# Substitutions in an antibody Fv against the Sor2 carrier domain

The target is the carrier domain of the non-reducing polyketide synthase Sor2 from *Hypocrea jecorina*.

Target sequence: EELWLRLRPVLADISGLEPEEIQPTDALADIGIDSLMGMEMAREVETTFNCTVEQSELLSIVDVPGILKFLQSTL

Starting Fv, with heavy (HC) and light (LC) chains each numbered sequentially: VH: QVQLQESGPGLVKPSETLSLTCTVSGFSVSDYLLHWVRQAPGKGLEWLGVILRRGRTFYNTPFTSRLTISVDTSKNQFSLKLSSVTAADTAVYYCARQGRGYIDHWGQGTLVTVSS VL: EIVLTQSPDFQSVTPKEKVTITCRASQSVRKLLHWYQQKPDQSPKLLIKHISTLESGIPSRFSGSGSGTDFTLTINSLEAEDAATYYCQQSSHPPLTFGQGTKLEIK

Computed backbone of the complex, before any changes:
Amino acid sequence: EELWLRLRPVLADISGLEPEEIQPTDALADIGIDSLMGMEMAREVETTFNCTVEQSELLSIVDVPGILKFLQSTL
Amino acid sequence: QVQLQESGPGLVKPSETLSLTCTVSGFSVSDYLLHWVRQAPGKGLEWLGVILRRGRTFYNTPFTSRLTISVDTSKNQFSLKLSSVTAADTAVYYCARQGRGYIDHWGQGTLVTVSS
Amino acid sequence: EIVLTQSPDFQSVTPKEKVTITCRASQSVRKLLHWYQQKPDQSPKLLIKHISTLESGIPSRFSGSGSGTDFTLTINSLEAEDAATYYCQQSSHPPLTFGQGTKLEIK
Repeated sequence: EELWLRLRPVLADISGLEPEEIQPTDALADIGIDSLMGMEMAREVETTFNCTVEQSELLSIVDVPGILKFLQSTL
Repeated sequence: QVQLQESGPGLVKPSETLSLTCTVSGFSVSDYLLHWVRQAPGKGLEWLGVILRRGRTFYNTPFTSRLTISVDTSKNQFSLKLSSVTAADTAVYYCARQGRGYIDHWGQGTLVTVSS
Repeated sequence: EIVLTQSPDFQSVTPKEKVTITCRASQSVRKLLHWYQQKPDQSPKLLIKHISTLESGIPSRFSGSGSGTDFTLTINSLEAEDAATYYCQQSSHPPLTFGQGTKLEIK
């Protein structure tokens, strides 16, 4: 879907993985995204999707489905 | 190959600013998360803060008012400034690099003593 | 902030023994728990990342296990060169925190 196509490059850049190494079902910890990288990711998501990610939302997002759900509910 | 080296004065007077530089080789400071960690003599490791690839910083709570981490891309260096030091700031200071969610390389460390 | 509590603080050990060091987190750190070794007068060195993955060049006698809040570093057959202080570290929640350390000495 359109959101995943736009999100996947962001996750690839943050994690250092190739886009095809990242699946829409992945947990962030399993692709090497820790809390500090997650904060950097949140900033990139805000810029890419022109939205705001609150601290409480960031703490609850632990996998790609969670990011996609957040984006679907916010856009 | 990948190397980090701390440099700066080993002795700082109370109330002054502690200033250290980390010079790196084998990678660009713009590609990694860059940390400062310290260790008081005989004590454990204490995380001070990080600068992210785009320049945003996060500092450990006790240091938010006194700590500045910055980067100089042209010199491939990053630095630490800790203001208003006391004897409690005496420690070995390490710079460190973070890859995928963990610190993978550390500098050699430099002892900074805060004393009159 | 997440507190990591290691056990024991200190252990005097004999070569070839199996050594177990534990790390308990005050709340779940998921898989974002790492182990570092610091030999006397040296900087820390990464041993194990993400609970159980050995860093390149680390001997296979080192292993890690655990989940959530309870983690273990195991040295299956201790060698004299393993005398060091070992730290767990979490990167799940800022600020990043380290355990207080476990010092191993050779008898």

All structures and binding effects described here are computed, not measured.

## Candidate 1

Changing HC Leu52 to Ile, LC Ser91 to Asn and LC Ser92 to Ala reduces predicted binding relative to the starting parent. In that parent, HC Leu52 rests against target Glu40, and the LC Ser91 backbone hydrogen-bonds to target Ser35. The candidate has no reliable pose, leaving the cause open.

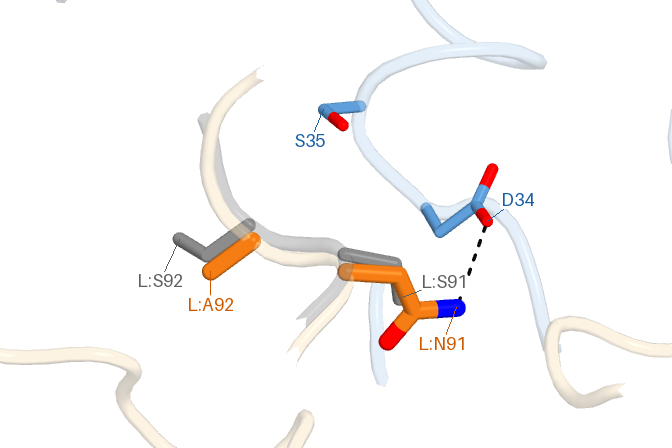
LC Ser91 to Asn and Ser92 to Ala near target Asp34 and Ser35, with old side chains gray, new ones orange and target residues blue. Throughout, dashed lines are the polar contacts of just the one model drawn; some don't hold up in repeat predictions, and the text doesn't count them.

## Candidate 2

Together, HC Leu33 to Met, HC Arg56 to Ile and LC Leu96 to Phe are predicted to be damaging. Both leucines originally contact target Leu36. Longer or bulkier replacements may fit poorly around it, though no dependable structure confirms this.

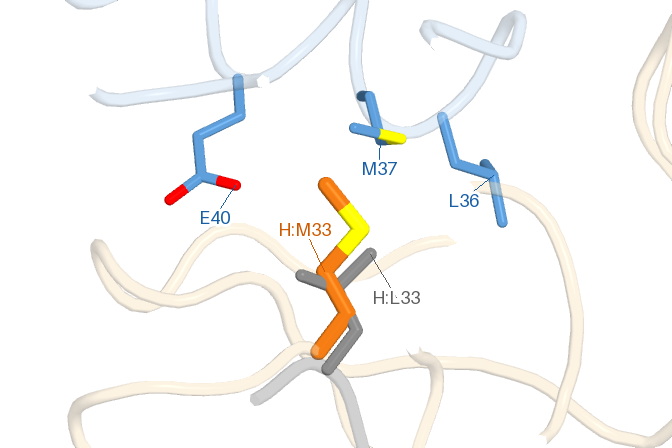
HC Leu33 to Met beside target Leu36, Met37 and Glu40.

## Candidate 3

With HC Arg56 to Asp and LC Ser92 to Ala, predicted binding is improved. HC Arg56 lies near the similarly positive target Arg43, so aspartate probably relieves repulsion despite making little contact. LC residue 92 only grazes target Ser35 in either form. This candidate becomes the parent.

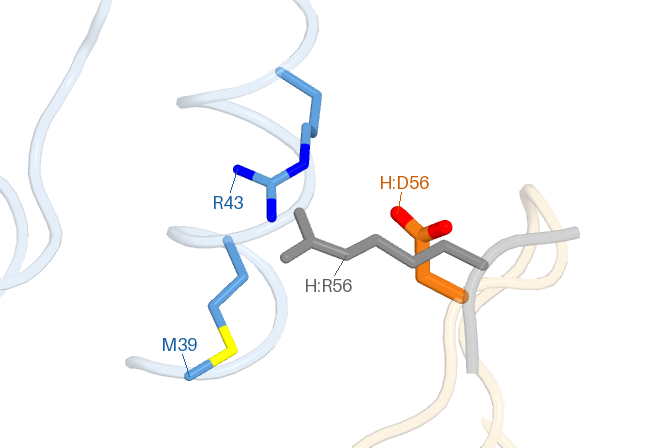
HC Arg56 to Asp near target Met39 and Arg43.

## Candidate 4

HC Phe58 to Met, Arg100 to Ser and Gly101 to Ala are predicted to strengthen binding. HC residue 100 gives up contacts with target Leu17 and Ile31, while HC Met58 keeps the contact with target Met39. The likeliest gain is HC Ala101, which nestles against target Gly32 and Asp34 and forms a backbone hydrogen bond with that glycine. All three substitutions carry forward.

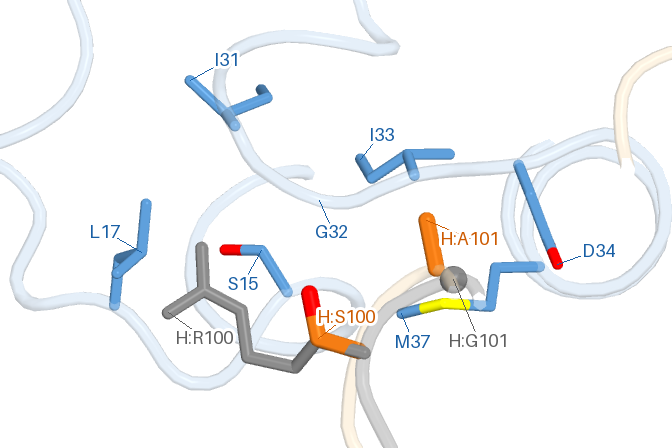
HC Arg100 to Ser and Gly101 to Ala near target Leu17, Ile31, Gly32 and Asp34.

## Candidate 5

Predicted binding is greatly reduced by HC Gly99 to Trp, HC Ser100 to Gly and LC Leu96 to Ile. LC Ile96 still meets target Leu36, but the tryptophan finds no stable partner and HC Leu33 loses target Met37. Bulk in place of glycine may distort the loop.

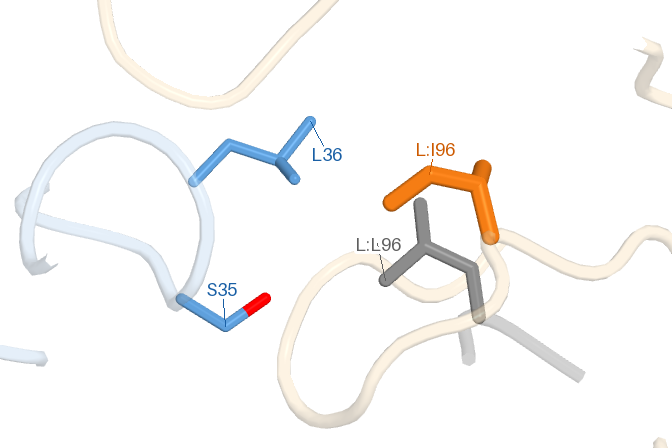
LC Leu96 to Ile beside target Ser35 and Leu36.

## Candidate 6

Combining HC Met58 to Lys, HC Gly99 to Glu and LC Leu96 to Ser is predicted to be very harmful. HC residue 58 shifts from target Met39 to Leu36, LC residue 96 releases target Leu36, and LC Ser91 loses a backbone hydrogen bond. Polar groups probably cover this hydrophobic patch poorly, outweighing contacts gained elsewhere.

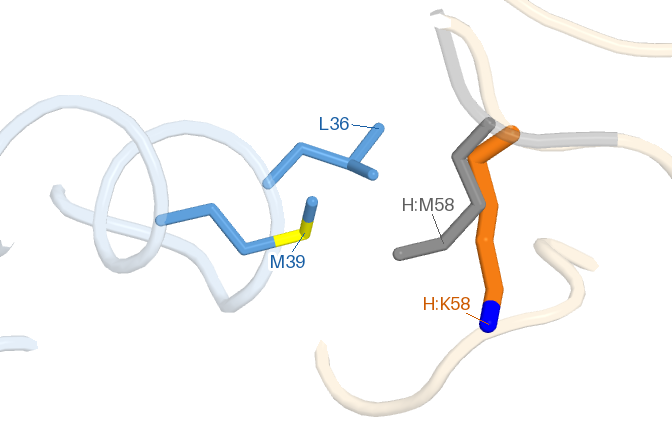
HC Met58 to Lys near target Leu36 and Met39.

## Candidate 7

HC Ala101 to Val with LC His50 to Leu is predicted to weaken binding. Valine adds contact with target Ile33 but loses the backbone hydrogen bond to target Gly32, perhaps because its branch holds the backbones apart. LC residue 50 also loses a glancing contact with target Ala29.

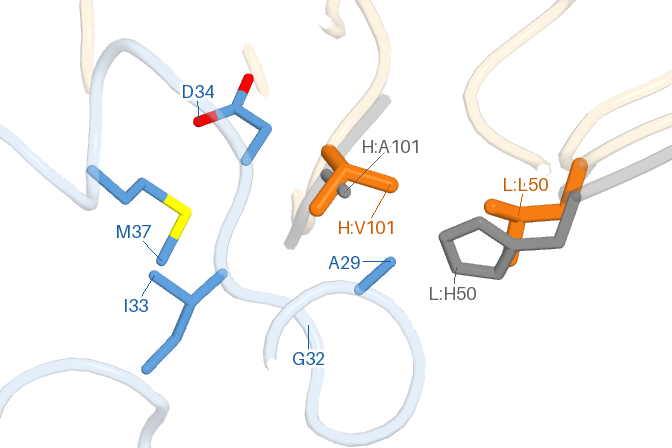
HC Ala101 to Val and LC His50 to Leu near target Ala29, Gly32 and Ile33.

## Candidate 8

HC His35 to Asn, HC Leu52 to Ile and LC Arg30 to Trp sharply reduce predicted binding. In the parent, HC Leu52 lies against target Met39 and Glu40, and LC Arg30 against target Val62. No reliable pose emerges, as in candidate 1, which shares HC Ile52, but neither isolates that substitution.

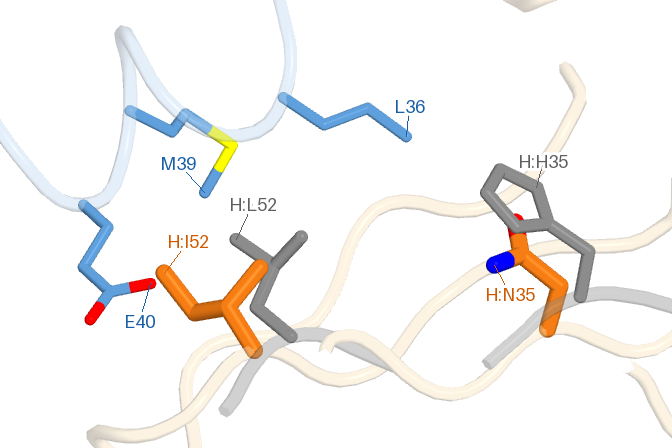
HC Leu52 to Ile and His35 to Asn near target Leu36, Met39 and Glu40.

## Candidate 9

The set HC Arg53 to Gly, LC Ala92 to Tyr and LC Leu96 to Lys is predicted to be highly damaging. Glycine cannot reproduce the arginine's salt bridge to target Glu40 or its hydrogen bond to the target Ile14 backbone. The Fv docks differently, with LC Lys96 taking over that glutamate and LC Tyr92 meeting target Met37.

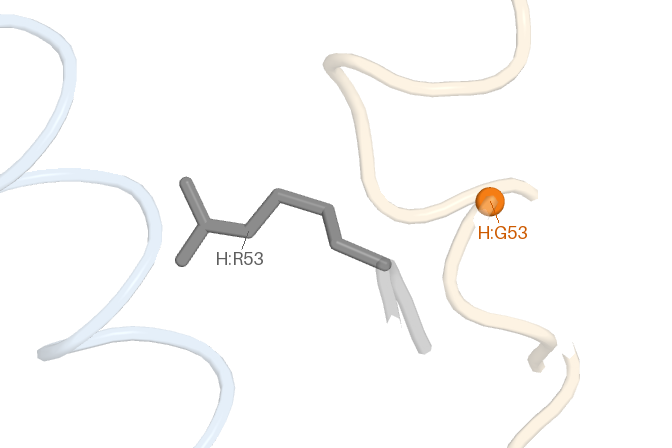
HC Arg53 to Gly, with the parent overlaid on the new pose and no target residue near enough to draw.

## Candidate 10

Predicted binding is reduced with HC Asp56 to Asn, HC Gly99 to Val and LC His50 to Phe. Neutral asparagine removes the salt bridge that the current parent makes with target Arg43. LC Phe50 gains packing against target Gly32, but HC Ala101 loses it, and HC Leu33 separates from target Met37.

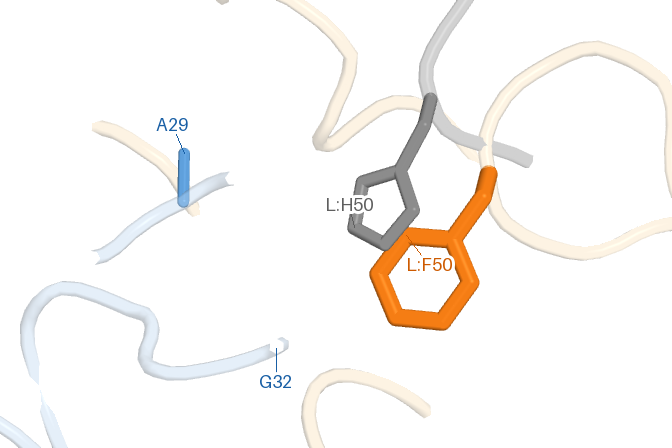
LC His50 to Phe beside target Ala29 and Gly32.

## Candidate 11

Pairing HC Arg53 to His with LC Leu96 to Val is predicted to weaken binding severely. Shorter, mostly neutral histidine probably cannot maintain the salt bridge to target Glu40, and valine may fall short of target Leu36. The pose is too uncertain to check either idea.

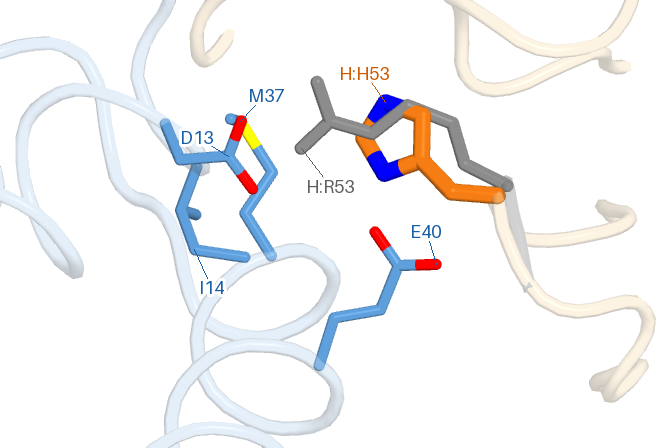
HC Arg53 to His near target Ile14 and Glu40.

## Candidate 12

HC Gln98 to Asn, Ser100 to Arg and Ala101 to Gly are predicted to be very harmful. The methyl group facing target Gly32 disappears, and the shorter amide may miss the hydrogen bond from HC Gln98 to target Asp34. No trustworthy pose is available to separate these effects.

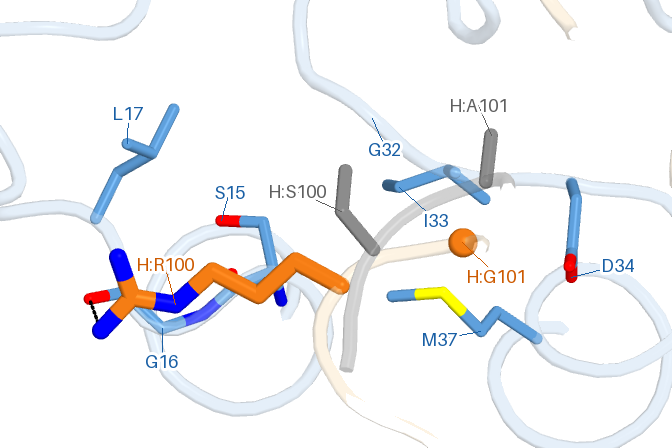
HC Ser100 to Arg and Ala101 to Gly near target Leu17, Gly32 and Asp34.

## Candidate 13

After HC Ala101 to Asn, LC Arg30 to Tyr and LC Lys31 to Val, predicted binding is much reduced. Asparagine still contacts target Gly32 and Asp34. The cost may instead lie in the LC, which loses its packing against target Val62 and its salt bridge to target Asp30.

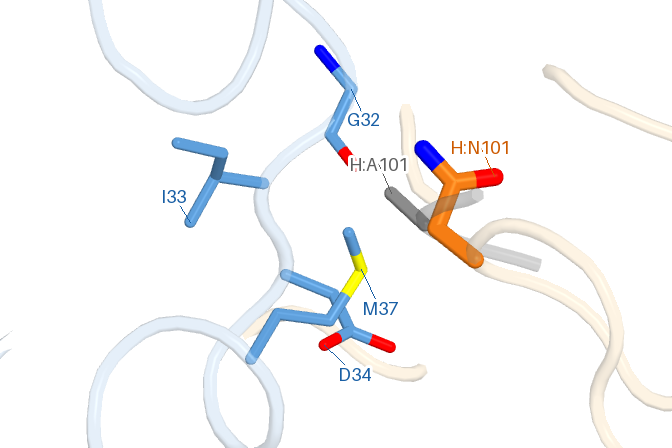
HC Ala101 to Asn beside target Gly32 and Asp34.

## Candidate 14

HC Arg53 to Glu, HC Arg54 to Glu and LC Ser91 to His are predicted to be severely damaging. The parent's arginines pair with target Glu40, Asp13 and Glu44, so reversing their charges probably creates repulsion. Histidine may also crowd target Asp34, although the candidate cannot be placed reliably.

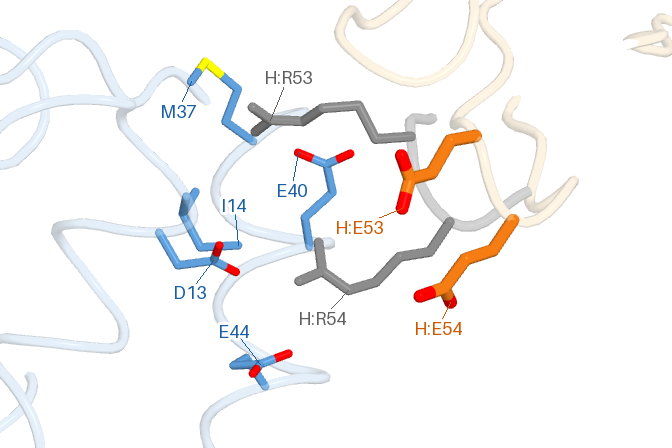
HC Arg53 to Glu and Arg54 to Glu, overlaid on the parent's pose near target Asp13, Glu40 and Glu44.

## Candidate 15

HC Arg54 to Gly, HC Met58 to Tyr and LC Ser91 to Gly are predicted to be advantageous. The salt bridges to target Asp13 and Glu44 disappear, but LC Gly91 keeps both backbone hydrogen bonds to target Ser35. HC Tyr58 covers target Met39, now joined by LC Pro94 instead of HC Leu52. These contacts do not clearly explain the gain. All three substitutions enter the parent.

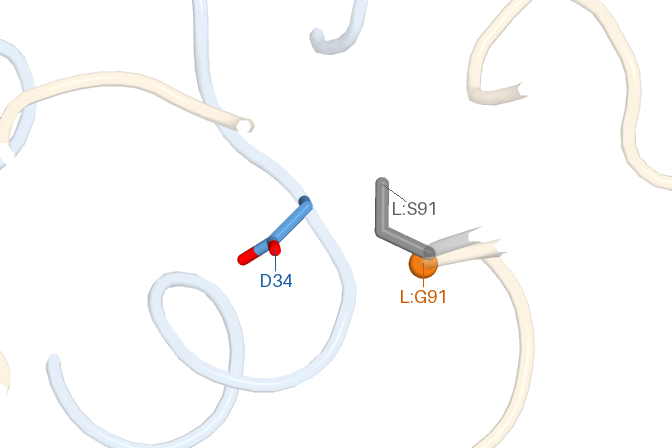
LC Ser91 to Gly beside target Asp34.

## Candidate 16

Introducing HC His35 to Tyr, Asp56 to Glu and Ala101 to Met greatly reduces predicted binding. All three side chains grow, at sites facing target Leu36, Arg43 and Gly32 respectively. Crowding is plausible, but there is no dependable pose to show it.

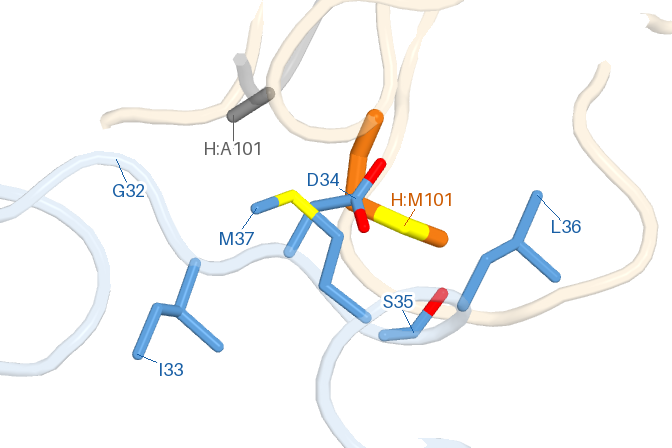
HC Ala101 to Met, overlaid on the parent's pose near target Gly32, Asp34 and Met37.

## Candidate 17

Binding is predicted to weaken sharply with HC Leu33 to Ile, Arg53 to Asn and Gly99 to Pro. Asparagine lacks the charge that pairs with target Glu40, isoleucine may disturb packing against target Leu36 and Met37, and proline restricts the backbone. Without a reliable pose, each remains a suspect.

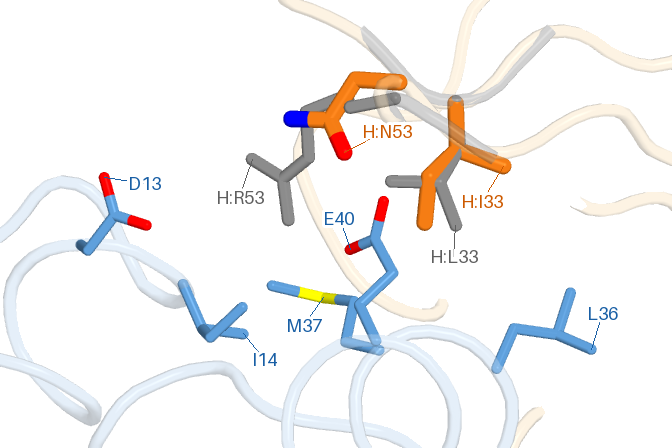
HC Arg53 to Asn and Leu33 to Ile, overlaid on the parent's pose near target Ile14, Leu36 and Glu40.

## Candidate 18

LC Leu32 to Tyr with LC Gly91 to Val is predicted to be highly harmful. Tyrosine adds hydrogen bonds to the backbone of target Ala29 and Ile33. Valine, however, loses one to target Ser35 and meets target Leu36, which LC Leu96 no longer reaches. The added bulk seems to displace more useful contacts.

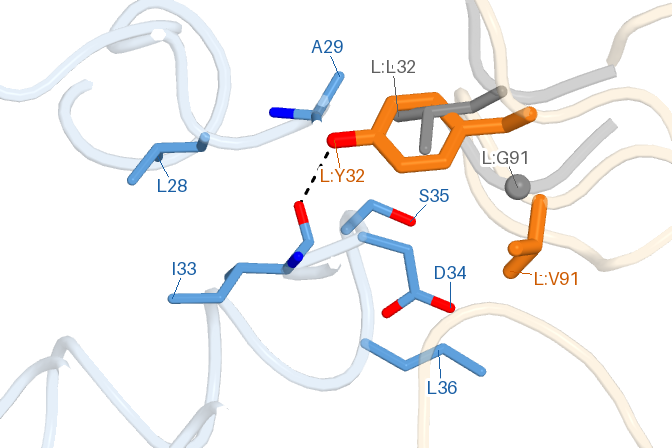
LC Leu32 to Tyr and Gly91 to Val near target Ala29, Ile33, Ser35 and Leu36.

## The final design and what the target favors

Candidate 15 ranks best, with predicted binding greatly improved over the start. It carries HC Gly54, Asp56, Tyr58, Ser100 and Ala101, and LC Gly91 and Ala92.

Final sequence: VH: QVQLQESGPGLVKPSETLSLTCTVSGFSVSDYLLHWVRQAPGKGLEWLGVILRGGDTYYNTPFTSRLTISVDTSKNQFSLKLSSVTAADTAVYYCARQGSAYIDHWGQGTLVTVSS VL: EIVLTQSPDFQSVTPKEKVTITCRASQSVRKLLHWYQQKPDQSPKLLIKHISTLESGIPSRFSGSGSGTDFTLTINSLEAEDAATYYCQQGAHPPLTFGQGTKLEIK

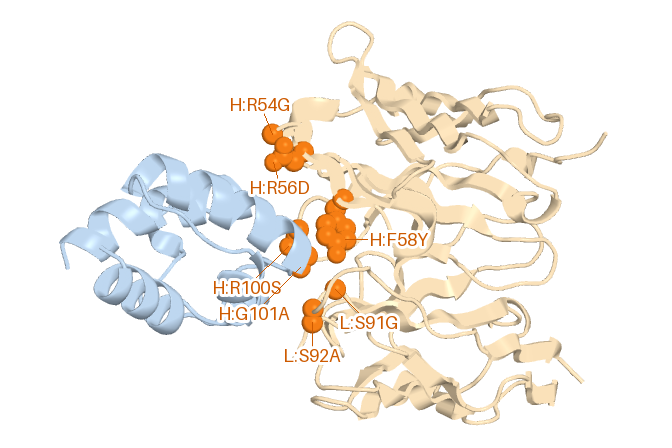
The final complex, with the target pale blue, the binder pale orange and side chains that differ from the start as orange spheres.

The predictions favor hydrophobic cover for target Leu36, Met37 and Met39, supplied by HC Leu33, Val50 and Tyr58 and by LC Pro94 and Leu96. Around this patch they favor complementary charges: HC Arg53 for target Glu40, HC Asp56 for target Arg43, and LC Lys31 for target Asp30. Along target Gly32 to Ser35, they favor small residues at HC 101 (alanine) and LC 91 (glycine or serine), plus a hydrogen bond from HC Gln98.

Because substitutions come in groups, individual preferences remain inferences. Still, predicted binding falls in every candidate that replaces HC Arg53, HC Gly99 or LC Leu96, or that enlarges HC 101 beyond alanine or LC 91 beyond serine, so the predictions favor avoiding those changes.